The starting design is a 76-residue minibinder of three helices, modelled against a thiaminase-2/PQQC domain-containing protein from Alphaproteobacteria. All structures and binding effects described here are predicted by computation, not measured in a laboratory.

Target sequence: MQLQLYMWEGTRRIFLDAHRFYVDQLKTWLLAQFHDIEGQTDRFAEEAYERIGSSPGHGDVDMSDAAEWAYDEAASHYLALTELRKQVLLGGLAGMYHQFDKQLREFIEREMLHYVDHEWTDTHVWKPGGDKVLDILGEFGWRVKSLPFYPLLGALQLVVNVYKHGKGRSLNELSDRYARFVASPVKAAGYGEWRTTLDHEWLTVTDDHFDEFADAISDFWSAMPERLYCDVTK

Starting binder: GLTAEQVIAMAEVSLKEIAENLDKEELEEAAALIRALEKLLEEYRDHPGVDYEKYKKAFDEALARFKEVYKRKRSQ

Backbone model:
Amino acid sequence: MQLQLYMWEGTRRIFLDAHRFYVDQLKTWLLAQFHDIEGQTDRFAEEAYERIGSSPGHGDVDMSDAAEWAYDEAASHYLALTELRKQVLLGGLAGMYHQFDKQLREFIEREMLHYVDHEWTDTHVWKPGGDKVLDILGEFGWRVKSLPFYPLLGALQLVVNVYKHGKGRSLNELSDRYARFVASPVKAAGYGEWRTTLDHEWLTVTDDHFDEFADAISDFWSAMPERLYCDVTK
Amino acid sequence: GLTAEQVIAMAEVSLKEIAENLDKEELEEAAALIRALEKLLEEYRDHPGVDYEKYKKAFDEALARFKEVYKRKRSQ
């Protein structure tokens, strides 16, 4: 008996369009807000200084001390904005991966329901982790994990797992295989176990990395063969 | 594996490297490392056998240096 997964061109287009829409909207409405963190903190410092100078309770304050305090607050505000930018970026990556993962599982389930019931798809399509779901495509003759874009898909899954769960195996694997996404506080290549103390605070993902991950998902959908086959004897 | 003392010693070295190498091109990267090391400091606050006060002093020095570089950069 031959099983088929049929990636109809209309379905492929729907998945690619949904992905492009998510990426474009996230960049337009959320990531773009952080294009000028330095200008934002300059305005924050200026406003803080003006509040001190206009406050009735601060008539005795030395204005050089007030200026120093305003700049200290602005430096702290800069730190808070860079942290917020990181959280928005990581949250955006998690949402992007979730959409991809869900679409892939829904597609495999829909095609497999011609041959099996929901008990089978619940067990084999929905319960396993995303990496094992990609192995199903390998059973259908498409060796996704050997393709040029797979390292980025693998890295994205690890980044998202670290963001959601913190310390653990995903962070160690990310550090070993995709070190550019993890900070190296002391160029600590000689301290292999240092990585086991890390968590999502040590992720170093940039807007360029976001684009690389987005491109890998587009490449995945574009590269999937229209028809995939698995022969089942008996 | 690394002892708590070894983790903190490595964190102290990292804080000193951050403080020594701050410049305009590295502020956002330095900010991310400072936040990560702050989180690590808090995880080890109550750990027996760790000289928390020594590590906190190194952190406060790195943060003060970060603020000094920020102020210099923005006052130009």

The binder spans two patches. Its first helix and part of its second cover a largely hydrophobic surface around target Pro185, Trp194 and Trp202. Its third helix sets Phe66 and Tyr70 against target Tyr78 and its neighbors, while Lys71 and Arg74 pair with acidic target side chains. Every substitution below is in the binder, and each mutant is compared with the current lead, initially the starting design.

What happens with Glu17→Val in helix 1 and Lys73→Tyr in helix 3?

The pair is predicted to be harmful. Glu17 only grazes target Pro185 and Val186, valine only grazes target Ala189, and position 73 has no lasting contact either way. Elsewhere a salt bridge forms, but binder Leu27 and Glu28 lose contacts with target Tyr78, which may contribute to the decline.

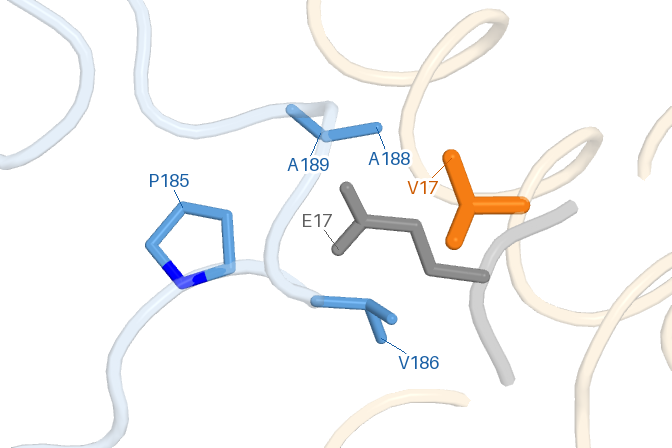
Glu17→Val near target Pro185, Val186 and Ala189, with the old side chain gray, the new one orange and target residues blue. Each close-up shows one of several predicted models, with close polar atoms joined by dashes; the text goes by what most predictions agree on, which may be fewer bonds.

How does the design respond to Glu43→Asp in helix 2 with Tyr70→Asp in helix 3?

It scores far below the current lead and cannot be placed reliably on the target. Tyr70 normally hydrogen-bonds to target Thr41 and rests against target Ala74, Ala75 and Tyr78, while Glu43 pairs with target Lys167. Trading a well-packed ring for a small acid is the likelier problem, though the two substitutions are not separated.

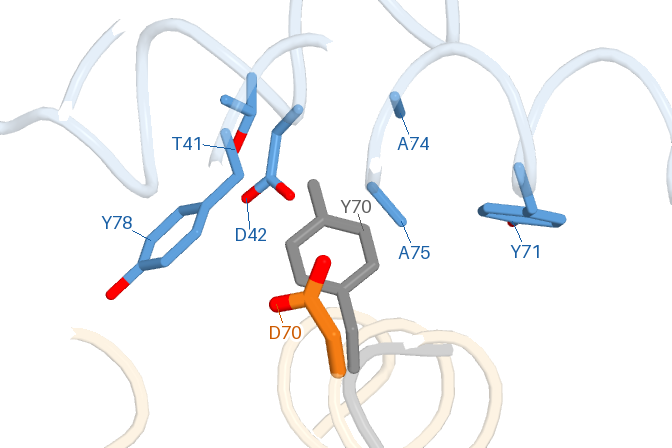
Tyr70→Asp, overlaid on the earlier pose, among target Thr41, Ala74, Ala75 and Tyr78.

What about Leu2→Gln near the N-terminus and Leu33→Pro in helix 2?

This mutant is predicted to be strongly deleterious, with no dependable binding mode. In the lead, Leu2 lies against target Glu193 and Trp194, and Leu33 against target Pro185 and Trp202. Glutamine makes a hydrophobic contact polar, and proline, lacking a backbone amide hydrogen, may disrupt the helix.

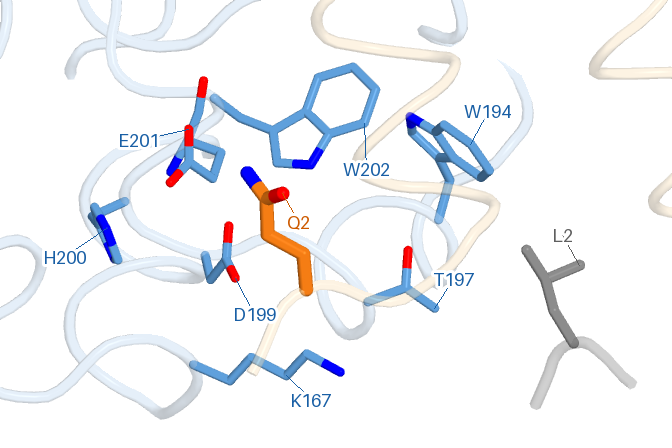
Leu2→Gln, overlaid on the earlier pose, with target Trp194, Thr197 and Trp202.

How do Phe66→Tyr and Lys73→Ala, both in helix 3, fare?

They are computed to be highly unfavorable, leaving the binder's placement uncertain. Lys73 has no regular partner to lose, whereas Phe66 nestles against target Tyr78 and Leu79. That suggests the added hydroxyl suits this nonpolar contact poorly, although the alanine may contribute.

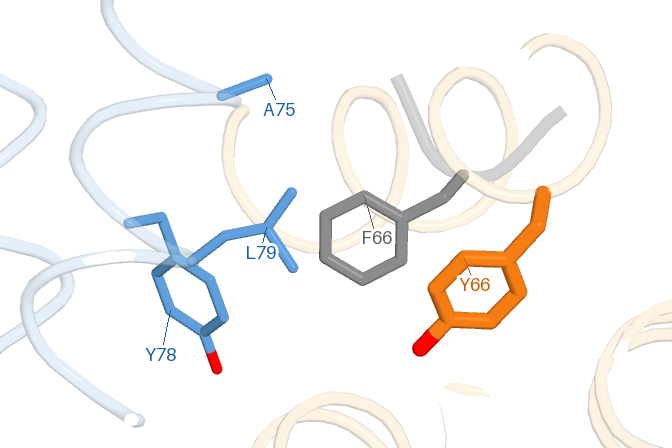
Phe66→Tyr, overlaid on the earlier pose, beside target Ala75, Tyr78 and Leu79.

What follows from Ala36→Val in helix 2 together with Lys73→Asn?

The combination is predicted to be neutral, and the lead stays unchanged. Valine meets target Glu201 and Trp202 as alanine does, so there seems to be room for a slightly larger nonpolar group. Position 73 remains unengaged. Binder Lys67 gains a salt bridge to target Asp72, while binder Ser14 and Leu27 lose contacts.

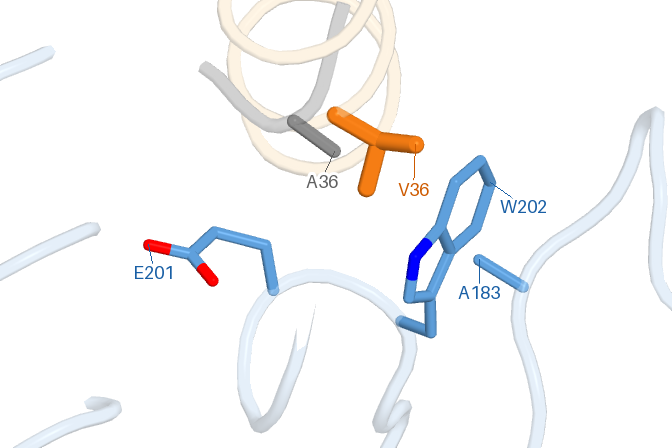
Ala36→Val beside target Ala183, Glu201 and Trp202.

What does Phe66→Leu do on its own?

It is predicted to destabilize the complex severely, and no convincing pose remains. Here the effect belongs to one position. Leucine is still hydrophobic, so the surface of target Tyr78 and Leu79 appears to need the size and flat shape of the phenyl ring.

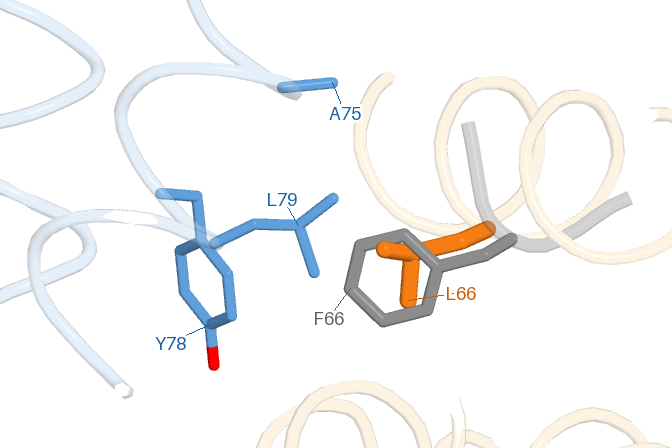
Phe66→Leu with target Ala75, Tyr78 and Leu79.

And Ala9→Lys, in helix 1?

This substitution is predicted to be beneficial, and the mutant becomes the current lead. Neither side chain touches the target consistently, so direct contacts do not explain the gain. The binder shifts: Ser14 meets target Trp194, and Glu17 and Ile18 settle against target Tyr191. Meanwhile binder Leu2 leaves target Glu193 and Trp194, and Met10 leaves target Tyr191.

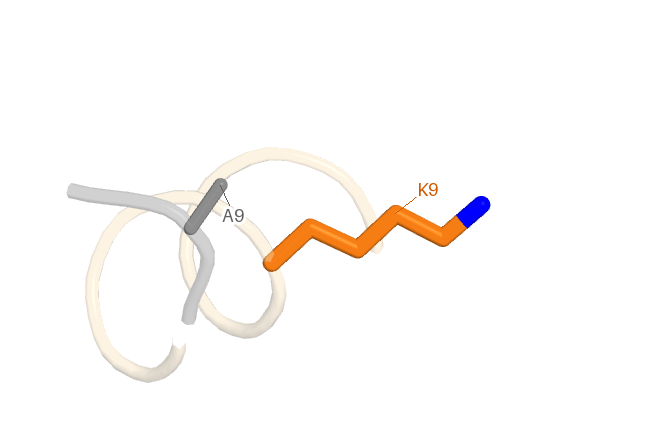
Ala9→Lys, with no target residue close enough to be drawn.

What is the effect of Ile18→Trp in helix 1 plus Ala32→Tyr in helix 2?

The mutant scores below the new lead. Tryptophan fails to keep isoleucine's contact with target Tyr191, and position 32 moves from target Pro185 to Thr82. The pose shifts, costing binder Arg74 its salt bridge to target Glu38. The added bulk may fit the previous arrangement poorly.

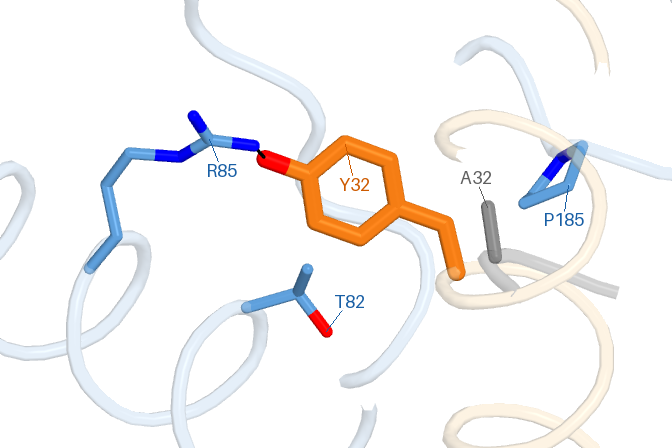
Ala32→Tyr near target Thr82, Arg85 and Pro185.

Where do Glu25→Leu, in a loop, and Lys71→Gly, in helix 3, leave the design?

They are predicted to be harmless but are not carried forward. Position 25 gives up only glancing contact with target Ala189 and Tyr191. More surprisingly, Lys71's salt bridges to target Glu68 and Asp72 vanish at little net cost. Such pairs often contribute little when exposed to water, and a new hydrogen bond from binder Lys67 to target Ser76 may compensate.

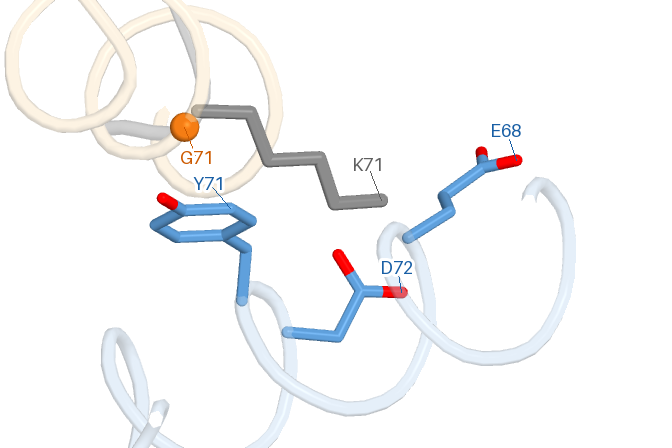
Lys71→Gly opposite target Glu68, Tyr71 and Asp72.

What comes of Glu17→Gly combined with Arg74→Glu, near the end of helix 3?

The pair is predicted to be very harmful, and the binder has no reliable placement. Arg74 in the lead forms salt bridges with target Glu38 and Asp42, which would probably repel a glutamate. Glycine also removes the side chain resting on target Tyr191 and may loosen helix 1, so either substitution could matter.

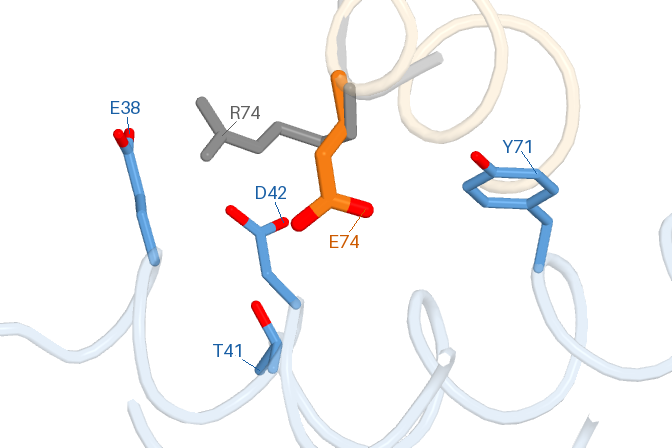
Arg74→Glu, overlaid on the earlier pose, near target Glu38, Asp42 and Tyr71.

How about Met10→Ile in helix 1 with Pro48→Lys in a loop?

Together they are predicted to stabilize the complex, and both join Lys9 in the current lead. Where methionine leans on target Trp194, isoleucine fits against target Pro185, Ala189 and Trp202 in a shifted pose. Binder Leu2 and Gln6 take up contact with target Trp194, while Glu17 and Ile18 release target Tyr191. The branched hydrophobic side chain plausibly drives the gain, though position 48, without a lasting contact before or after, could act indirectly.

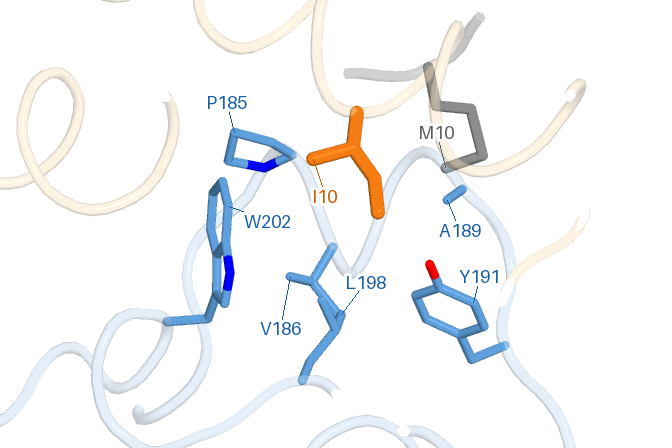
Met10→Ile, with the old binder overlaid on the new pose, among target Pro185, Ala189 and Trp202.

What happens with Lys9→Met and, at the end of helix 3, Ser75→Asn?

This mutant scores far below the current lead. In the lead's present pose, Lys9 lies along target Ala188 and Ala189, a contact methionine does not keep. Position 75 just brushes target Tyr71 either way. The binder moves, and Ile10 trades target Trp202 for Trp194, suggesting that lysine helps hold helix 1 in place.

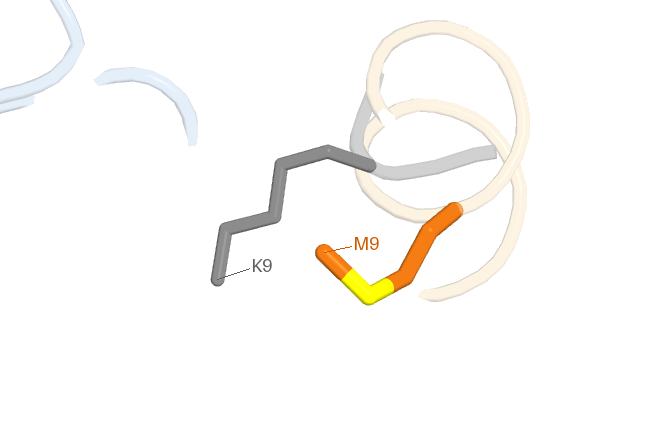
Lys9→Met, with the old binder overlaid on the new pose and no target residue close enough to be drawn.

What does Tyr44→Arg in helix 2 do?

It is computed to be very unfavorable, leaving no trustworthy pose. Tyr44 hydrogen-bonds to Thr197 in a target loop. Arginine can also donate hydrogen bonds, but its flexible, charged chain presumably cannot reproduce the ring's geometry or packing.

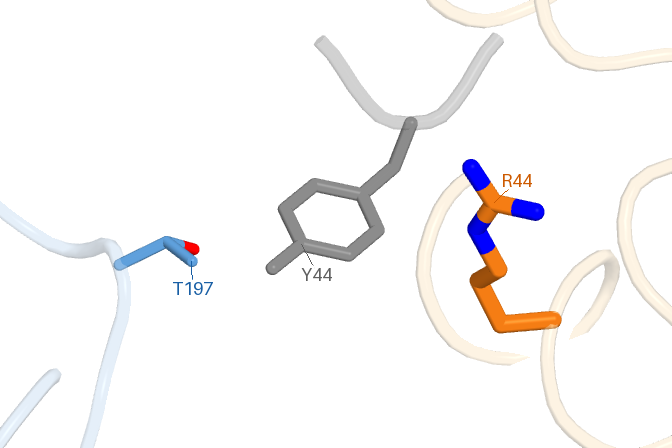
Tyr44→Arg, overlaid on the earlier pose, beside target Thr197.

How does a mutant with Ile10→His and Glu43→Leu compare?

It is predicted to be markedly deleterious. Histidine only skims target Pro185, giving up isoleucine's fit against target Ala189 and Trp202, and binder Leu2, Gln6 and Lys9 also lose contacts. Position 43 stays at the fringe near target Thr197, so a polar ring in the hydrophobic site is the more likely cause.

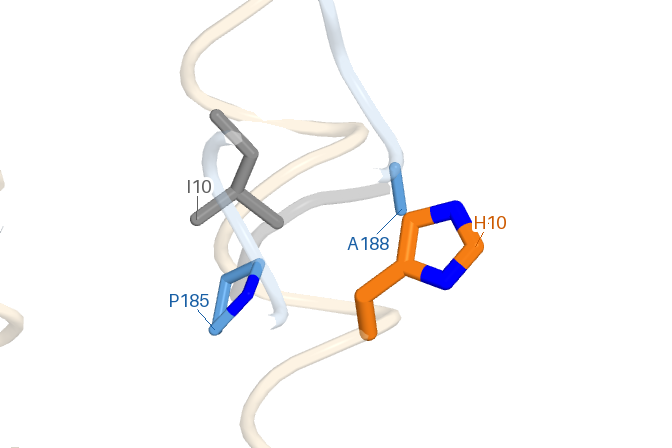
Ile10→His, with the old binder overlaid on the new pose, near target Pro185 and Ala188.

What results from Ser14→Trp in helix 1 and Ala36→Lys in helix 2?

They are predicted to destabilize the complex greatly. Tryptophan presses against target Pro185 and Trp202, which serine hardly reaches, but binder Glu17 and Leu33 lose their packing against that proline. Lys36 keeps contact with target Glu201, loses target Trp202 and comes close to the like charge of target Lys86. Crowding and repulsion may both contribute.

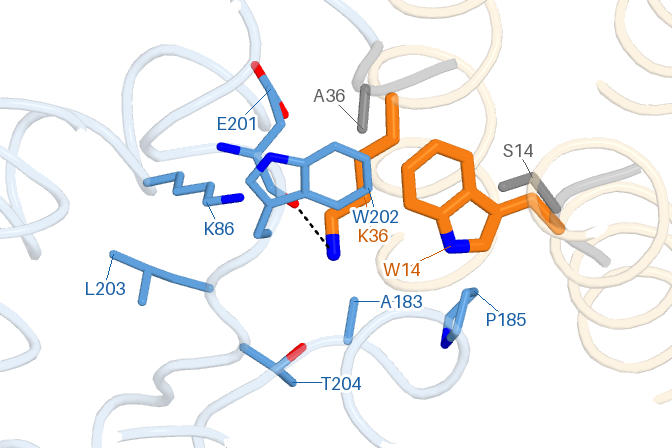
Ala36→Lys and Ser14→Trp with target Lys86, Pro185, Glu201 and Trp202.

Which design comes out best overall?

The one carrying Ala9→Lys, Met10→Ile and Pro48→Lys scores far above the start, and its interface is predicted with confidence.

Final binder: GLTAEQVIKIAEVSLKEIAENLDKEELEEAAALIRALEKLLEEYRDHKGVDYEKYKKAFDEALARFKEVYKRKRSQ

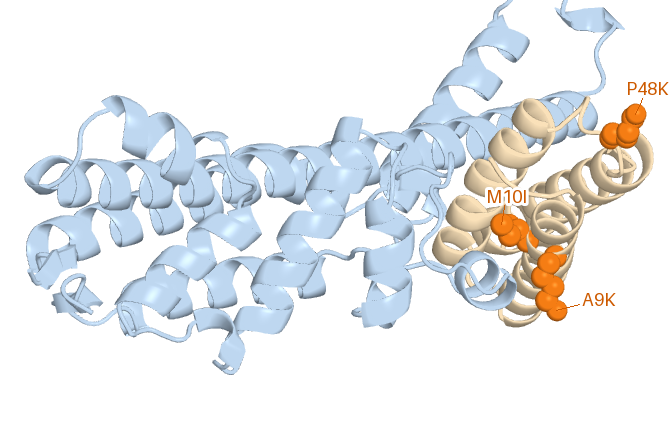
The final complex, with the target pale blue, the binder pale orange and side chains that differ from the start as orange spheres.

What does this target want from a binder?

The predictions favor compact hydrophobic side chains around target Pro185, Ala189 and Trp202, supplied by binder Ile10, Leu33, Leu40 and a small residue at position 36. Nearby, they favor binder Lys9 along target Ala188 and Ala189, and binder Tyr44 bonded to target Thr197. On the other patch, they favor binder Phe66 and Tyr70 against target Tyr78, with the positive Arg74 facing target Glu38 and Asp42. Single substitutions support Lys9, Tyr44 and Phe66 directly, while the rest is inferred from contacts and paired changes.

The predictions argue against replacing binder Phe66 even with similar residues, and against histidine at position 10, proline within helix 2, acids at 70 or 74, and lysine at 36. Mutants with large aromatics at binder positions 14, 18 and 32 also score lower, whereas the salt bridges of Lys71 appear dispensable.